# Side-chain replacements in a nanobody against a BrnT family toxin

The target is a BrnT family toxin from Phyllobacteriaceae: MKFEWDEEKYETNKAKHGIVFDLIHDFDILTALVVEDDRFDYGETRLVGIGLIHTRIMVVVYTERGDVVRVISLRKANRKEIRFYVENL

The starting nanobody, numbered sequentially rather than by an antibody scheme: EVQLVESGGGLVQPGGSLTLSCAASGSTSSPYKMAWYRQAPGKKRELVAGIVGEDRIKYMDSVKGRFTISRDNAKNSVYLQMNSLRAEDTAVYYCAASTSSRLGLQYWGQGTLVTVSS

Backbone model:
Amino acid sequence: MKFEWDEEKYETNKAKHGIVFDLIHDFDILTALVVEDDRFDYGETRLVGIGLIHTRIMVVVYTERGDVVRVISLRKANRKEIRFYVENL
Amino acid sequence: EVQLVESGGGLVQPGGSLTLSCAASGSTSSPYKMAWYRQAPGKKRELVAGIVGEDRIKYMDSVKGRFTISRDNAKNSVYLQMNSLRAEDTAVYYCAASTSSRLGLQYWGQGTLVTVSS
């Protein structure tokens, strides 16, 4: 699976959440929940993935660029998101 | 568009074996992920086994050592060898697949019924 990101977003995400985008390589895509992010008109389709990295439930915002996943943000799931993920396994 | 066709389900006694097959068609590129899910009556659908790329394989704990997933990229097919079957394995088994740009599963088959009963 191919990943890309903007280096500015990488550094902002690291500063804000303490998480490097490189962790996306360990995202468990077989058990993830994915929905469209329609909170705003982004000018492109954005997707929200909720899934496991190692033993932690994580949330990734991304877009699809051909066969490449473009990572926009990566963070730990909050309490509501953890509950949603567990209830929808 | 990818279409998935499962086969190999049926009735089998406890301790028996079955091989499920799933063929993917209708895509210009091979599915990056292929997986088997199952759903028993009154239960949530659950991942049984999956293959990501060439060599990342995952099994649910209750099937480890009994089930083996494999794929044939030339045939765009995935297989599930099920040995030492138990009544708890009774379910509809679904094949699922996705492209390399989707972080979840995109395509689902119609399902094949496996019944483990005396």
């Amino acid at each position: 699976m191919k990943f890309e990101w903007d280096e500015e977003k990488y550094e902002t995400n690291k500063a804000k959440h303490g998480i490097v985008f490189d962790l996306i390589h360990d995202f468990d895509i077989l058990t993830a929940l994915v929905v469209e992010d329609d909170r705003f008109d982004y000018g492109e389709t954005r997707l929200v993935g909720i899934g496991l990295i190692h033993t932690r439930i994580m949330v990734v915002v991304y877009t699809e660029r051909g066969d490449v996943v473009r990572v926009i943000s990566l963070r730990k799931a909050n309490r509501k998101e953890i509950r949603f993920y567990v209830e929808n396994l | 568009e990818v279409q998935l066709v499962e086969s190999g389900g049926g009735l089998v006694q406890p301790g028996g074996s079955l091989t499920l097959s799933c063929a993917a068609s209708g895509s210009t590129s091979s599915p990056y992920k292929m997986a088997w899910y199952r759903q028993a009556p009154g239960k949530k659908r659950e991942l049984v086994a999956g293959i990501v790329g060439e060599d990342r394989i995952k099994y649910m704990d209750s099937v480890k050592g009994r089930f083996t997933i494999s794929r044939d990229n030339a045939k765009n097919s995935v297989y599930l060898q099920m040995n030492s079957l138990r009544a708890e394995d009774t379910a509809v088994y679904y094949c699922a697949a996705s492209t390399s740009s989707r972080l979840g599963l995109q395509y689902w088959g119609q399902g094949t019924l496996v019944t483990v009963s005396s």

Every structure and outcome here is a computed prediction, unverified by experiment.

## Round 1: Thr99 to Gln, Ser101 to Arg

Problem: What is the predicted binding outcome of Thr99 to Gln with Ser101 to Arg, both in CDR3?

Solution: A reduction. Ser101 rests against the target's Glu64 and Asp67 and hydrogen-bonds to its Gly66 backbone, while Thr99 has no stable partner. The variant cannot be placed reliably, so neither replacement can be singled out.

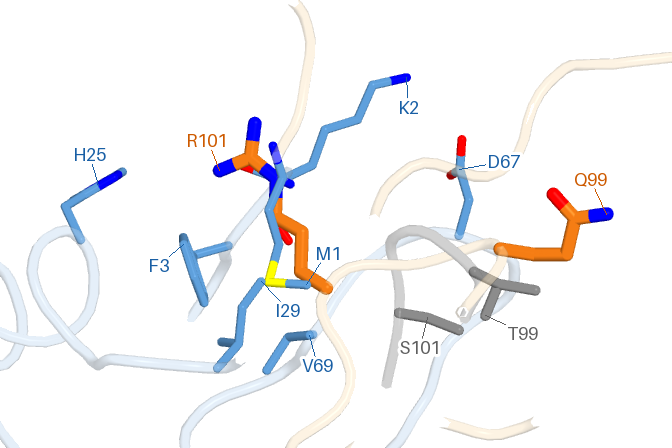
Ser101 to Arg and Thr99 to Gln laid onto the earlier pose, with old side chains gray, new ones orange and target residues, including Met1, Asp67 and Val69, blue. These views use one predicted model apiece and draw its polar contacts as dashes; the text counts only contacts that most of the models share.

## Round 2: Ile57 to Thr

Problem: Is Ile57 to Thr, in CDR2, predicted to strengthen or weaken binding?

Solution: It is predicted to strengthen it, and this variant becomes the current lead. Neither side chain holds a target contact, and the binder's Leu103 loses touch with target Ile29. The contacts do not explain the gain.

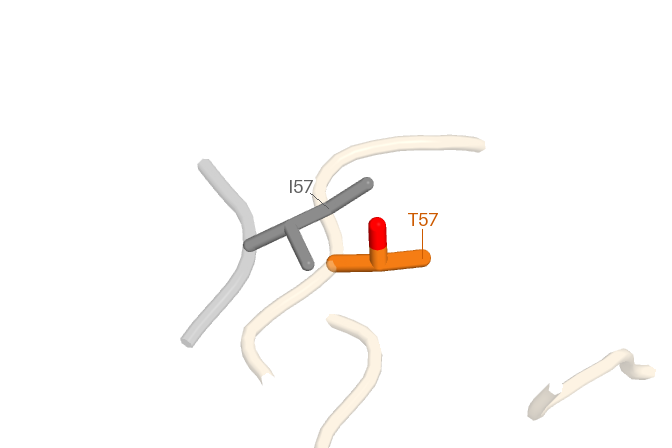
Ile57 to Thr, with no target residue close enough to draw.

## Round 3: Ser100 to Lys, Gly104 to Met

Problem: Is the modelled effect on affinity of Ser100 to Lys with Gly104 to Met positive, negative or null?

Solution: Strongly negative. In CDR3, Ser100 grazes the target's Met1, Asp67 and Val69, and Gly104 skims its Ile29, Ala32 and Val34. Long side chains may not fit so near the surface, though the variant gives no dependable pose to check.

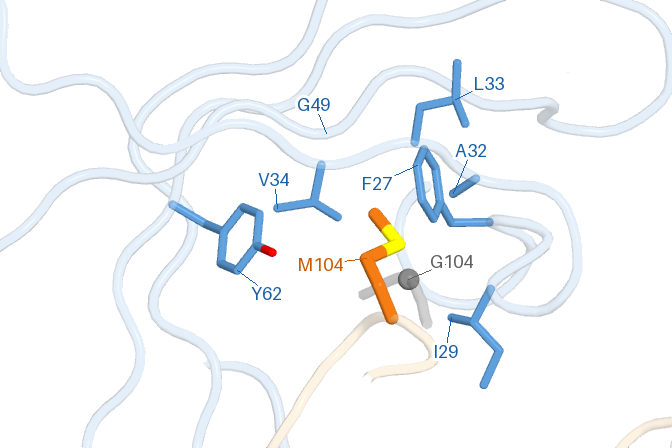
Gly104 to Met, near target Ile29, Ala32 and Val34.

## Round 4: Gly50 to Tyr

Problem: Is Gly50 to Tyr expected to give the target a stronger partner than the current lead?

Solution: No, a far weaker one is predicted. Gly50, in CDR2, lies just within reach of target Leu30. The variant's placement is uncertain, but an aromatic ring where there was no side chain plausibly crowds the fit around that leucine.

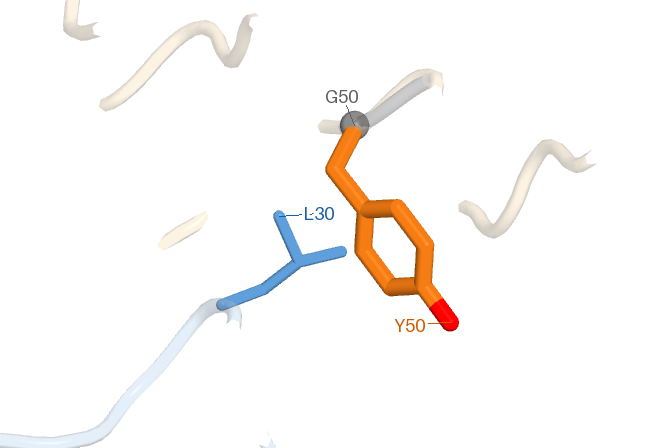
Gly50 to Tyr laid onto the earlier pose, beside target Leu30.

## Round 5: Ala35 to His, Gly104 to Pro

Problem: Do Ala35 to His and Gly104 to Pro make a stronger predicted binder than the current lead?

Solution: No, a much weaker one. Ala35, in CDR1, brushes target Leu30, where histidine may be too bulky. Proline could also restrict the CDR3 backbone beside target Ala32 and Val34. No convincing pose emerges, and either could be responsible.

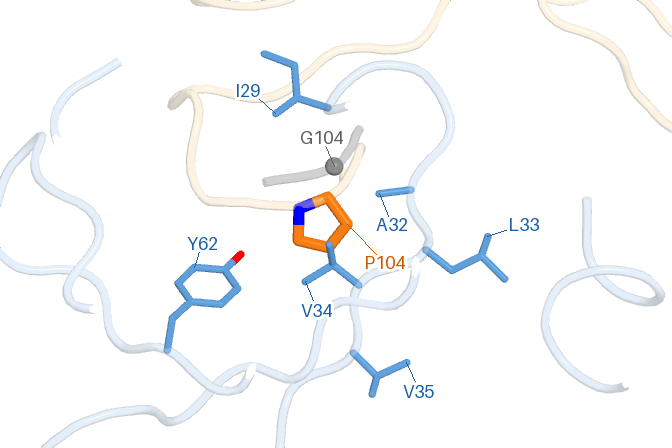
Gly104 to Pro laid onto the earlier pose, near target Ile29, Ala32 and Val34.

## Round 6: Pro31 to Ile, Ser98 to Ala

Problem: What happens to predicted binding with Pro31 to Ile in CDR1 and Ser98 to Ala in CDR3?

Solution: It improves, and both replacements join the current lead. Neither position has a lasting target contact before or after. An effect on loop shape is possible, but the contacts offer no explanation.

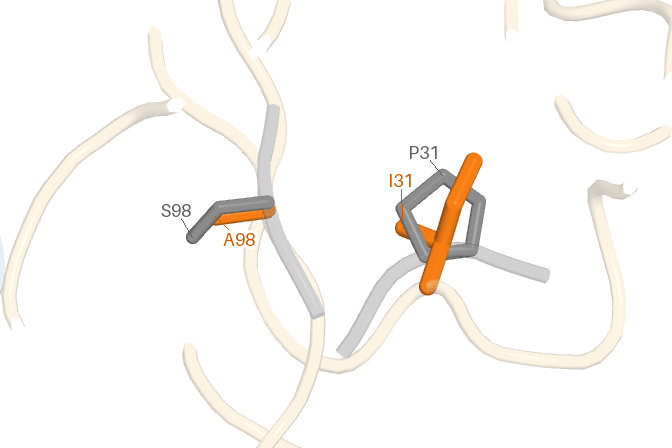
Pro31 to Ile and Ser98 to Ala, with no target residue within drawing range.

## Round 7: Ala35 to Arg, Leu103 to Met

Problem: Are Ala35 to Arg and Leu103 to Met predicted to strengthen or weaken binding?

Solution: They are predicted to weaken it greatly. Leu103, in CDR3, nestles among the target's Met1, Phe3, Phe27, Val60, Tyr62 and Val69, and its backbone hydrogen-bonds to Tyr62. Flexible methionine may fill this hydrophobic pocket less snugly, or arginine may crowd target Leu30. The variant has no trustworthy pose, and the two effects cannot be separated.

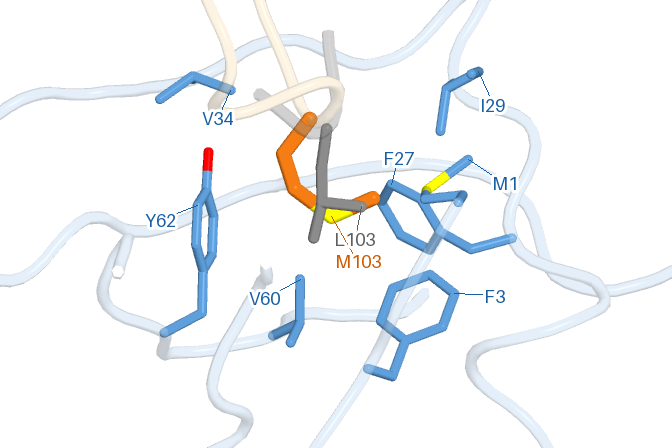
Leu103 to Met, among target Phe3, Phe27, Val60 and Tyr62.

## Round 8: Ser101 to Asn, Arg102 to Tyr

Problem: Is the computed effect on affinity of Ser101 to Asn with Arg102 to Tyr positive, negative or null?

Solution: Null, so the current lead stands. In it, Ser101 hydrogen-bonds to target Glu64, and Arg102 forms a salt bridge with the same residue. Both links disappear, but Asn101 bonds to the target's Gly66 backbone, and Tyr102 keeps arginine's contacts with target Val34 and Leu47. Gains and losses may balance.

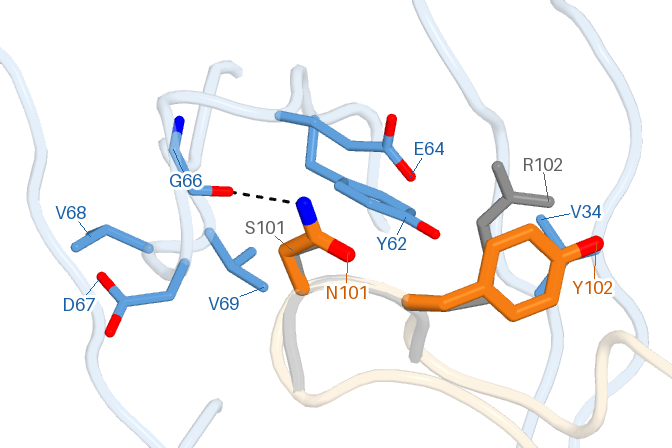
Ser101 to Asn and Arg102 to Tyr, near target Val34, Glu64 and Gly66.

## Round 9: Tyr32 to Ser, Lys33 to Ala

Problem: Are Tyr32 to Ser and Lys33 to Ala, in CDR1, expected to give the target a stronger partner?

Solution: Yes, a stronger one is predicted, and both carry forward. Ser32 gives up tyrosine's hydrogen bond to the target's Met1 backbone and hardly reaches that residue. Ala33 keeps lysine's contact with target Ile29, which the binder's Leu103 now touches again. A small nonpolar side chain may suit Ile29 better, though neither replacement is tested alone.

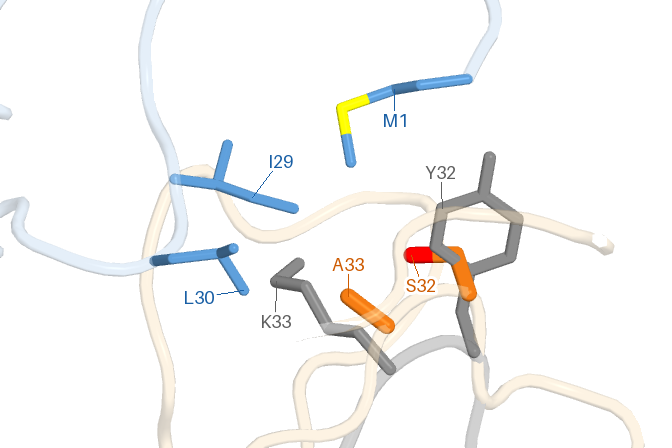
Lys33 to Ala and Tyr32 to Ser, beside target Met1, Ile29 and Leu30.

## Round 10: Gly50 to Tyr, Arg56 to His, Ser100 to Lys

Problem: Do Gly50 to Tyr, Arg56 to His and Ser100 to Lys make a stronger predicted binder than the current lead?

Solution: No, a far weaker one. Tyr50 presses on target Leu30, Lys100 meets target Asp67, and Arg102 gains a salt bridge to target Glu36. However, His56 loses arginine's faint contact with target His25, the binder's framework Leu47 leaves target Leu30 and Thr31, and its Val52 leaves target Ile29. The added bulk seems to buy new contacts at the cost of existing hydrophobic packing.

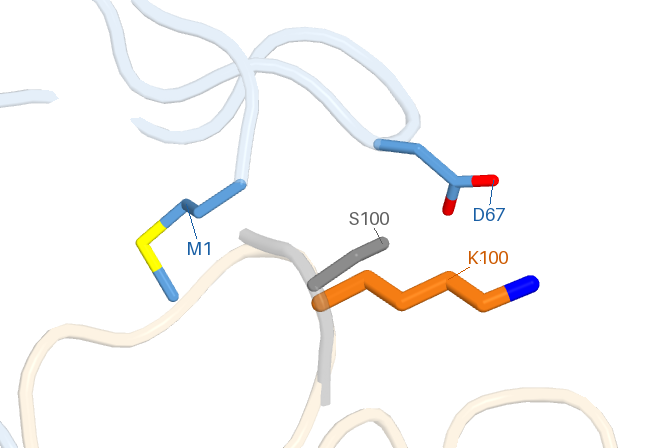
Ser100 to Lys, with target Met1 and Asp67.

## Round 11: Ser101 to Phe

Problem: What is the predicted binding outcome of Ser101 to Phe?

Solution: A reduction. Phenylalanine still lies against target Glu64 and Asp67 but cannot make serine's hydrogen bond to Glu64. A large, greasy ring is probably a poor neighbor for two carboxylates.

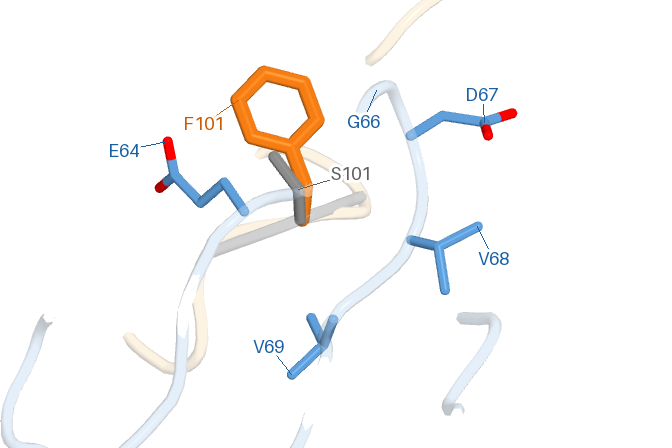
Ser101 to Phe, beside target Glu64 and Asp67.

## Round 12: Lys58 to Arg, Ser101 to Arg

Problem: Are Lys58 to Arg and Ser101 to Arg predicted to strengthen or weaken binding?

Solution: They are predicted to weaken it. In CDR2, Arg58 preserves lysine's salt bridge with target Asp28 but loses its contact with target Leu30. Arg101 lies along the target's Glu64, Gly66 and Asp67 without serine's hydrogen bond. Either loss could matter.

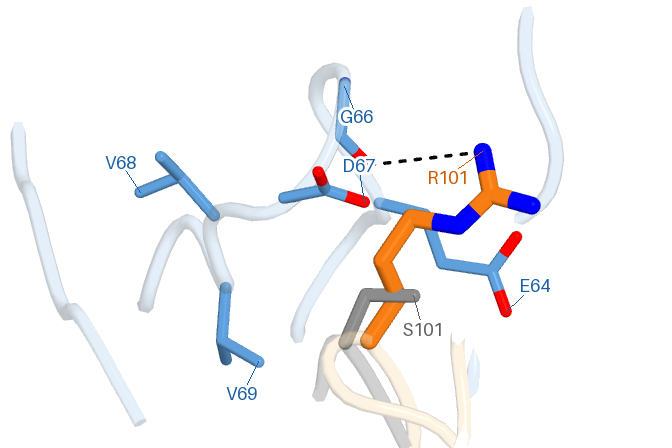
Ser101 to Arg, near target Glu64, Gly66 and Asp67.

## Round 13: Lys58 to Asn

Problem: Is the modelled effect of Lys58 to Asn on affinity positive, negative or null?

Solution: Null, and the current lead keeps lysine. The shorter, neutral asparagine loses the salt bridge and only brushes target Asp28 and Leu30. That bridge apparently contributes little, perhaps because water competes for both charges.

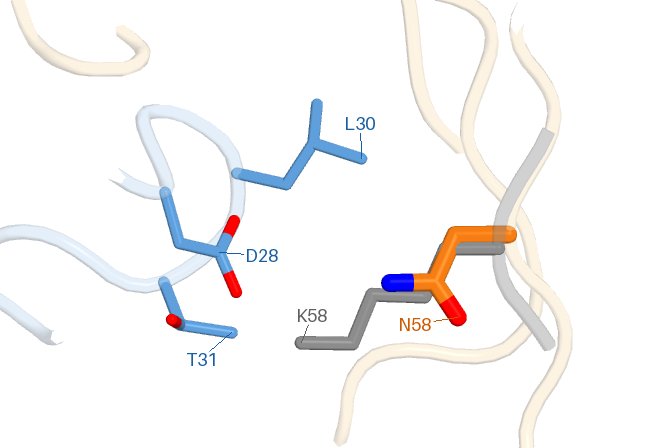
Lys58 to Asn, near target Asp28, Leu30 and Thr31.

## Round 14: Ser101 to Arg

Problem: Is Ser101 to Arg alone expected to give the target a stronger partner?

Solution: No, a weaker one is predicted. Arginine touches target Glu64 and Asp67 but forms no salt bridge with either. It trades the Glu64 hydrogen bond for one to the target's Gly66 backbone, and the binder's Val52 loses target Ile29. Asparagine makes the same trade in round 8's neutral pair, so arginine's size is the likelier problem.

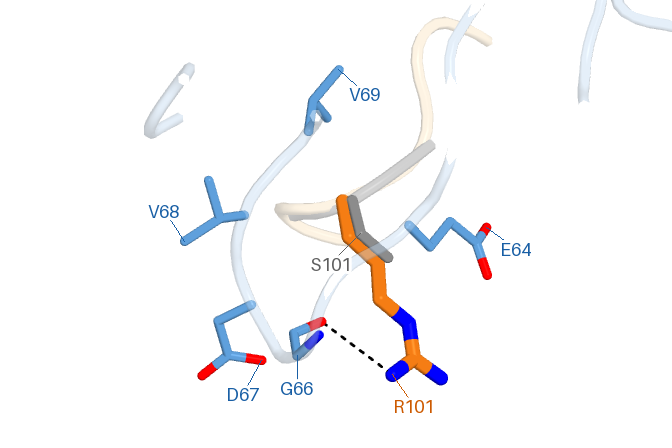
Ser101 to Arg, with target Glu64, Gly66, Asp67 and Val68.

## Round 15: Ser32 to Tyr, Thr99 to Ser, Ser101 to Thr

Problem: Do Ser32 to Tyr, Thr99 to Ser and Ser101 to Thr make a stronger predicted binder than the current lead?

Solution: Yes, and all three carry forward. The restored Tyr32 hydrogen-bonds to the target's Met1 backbone and leans on its Met1 and Ile29. Thr101 keeps the bond to target Glu64 and, one methyl group larger, also reaches target Val68. Ser99, like threonine, only grazes target Met1 and Glu64, while Leu103 loses target Val69. The added contacts at 32 and 101 may both help, but neither is isolated.

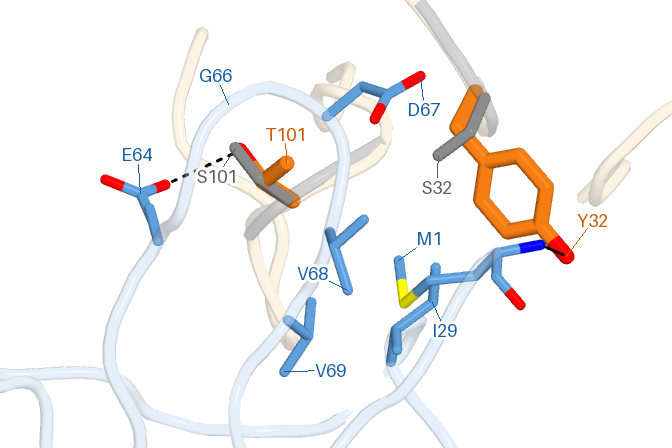
Ser101 to Thr and Ser32 to Tyr, with target Met1, Ile29, Glu64 and Val68.

## Round 16: Met34 to Asp

Problem: What happens to predicted binding with Met34 to Asp, in CDR1?

Solution: There is no meaningful shift, so methionine stays. Both side chains make only marginal contact with target Leu30, which may be why such different chemistry matters so little.

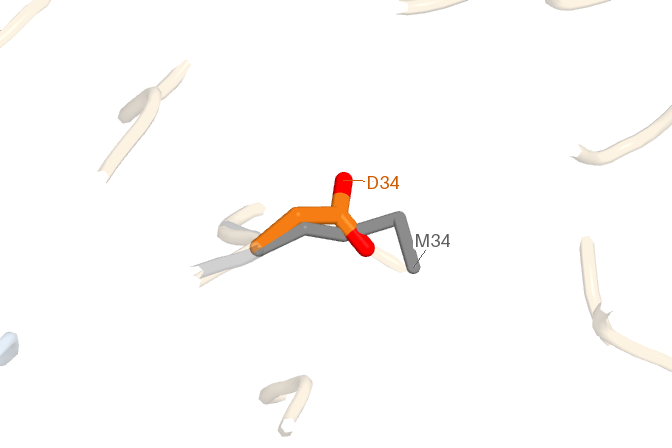
Met34 to Asp, with no target residue near enough to show.

## The best design and what the target wants

The round 15 variant is the best overall, with far better predicted binding than the start. It carries Pro31 to Ile, Lys33 to Ala, Ile57 to Thr, Ser98 to Ala, Thr99 to Ser and Ser101 to Thr.

Its sequence: EVQLVESGGGLVQPGGSLTLSCAASGSTSSIYAMAWYRQAPGKKRELVAGIVGEDRTKYMDSVKGRFTISRDNAKNSVYLQMNSLRAEDTAVYYCAAASSTRLGLQYWGQGTLVTVSS

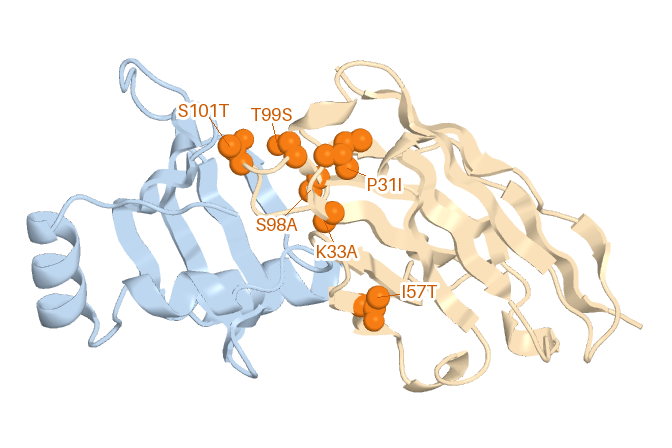
The final complex, with the target pale blue, the binder pale orange and side chains that differ from the start as orange spheres.

The predictions favor a CDR3 anchored by Leu103 in the hydrophobic pocket formed by the target's Met1, Phe3, Ile24, Phe27, Ile29, Val60 and Tyr62. Binder position 101 suits a small hydrogen-bonding side chain, such as threonine, facing target Glu64. Arg102 bridges to that glutamate and covers target Val34 and Leu47, although tyrosine is tolerated alongside Asn101.

A second patch surrounds target Ile29 and Leu30. The binder's Tyr32 and small Ala33 meet Ile29, while its hydrophobic Leu47, Val52 and Leu105 gather around Leu30. Framework Tyr37 and Lys44 hydrogen-bond to the target backbone at Leu30 and Val86, respectively. The salt bridge from Lys58 appears dispensable.

What the predictions mostly disfavor is bulk. Phenylalanine and arginine both fare worse at 101, even though arginine's charge looks complementary. Every variant that enlarges binder positions 35, 50, 100 or 104 fares far worse, although only Gly50 to Tyr is tested alone. The favored binder keeps these positions small and leaves both hydrophobic patches intact.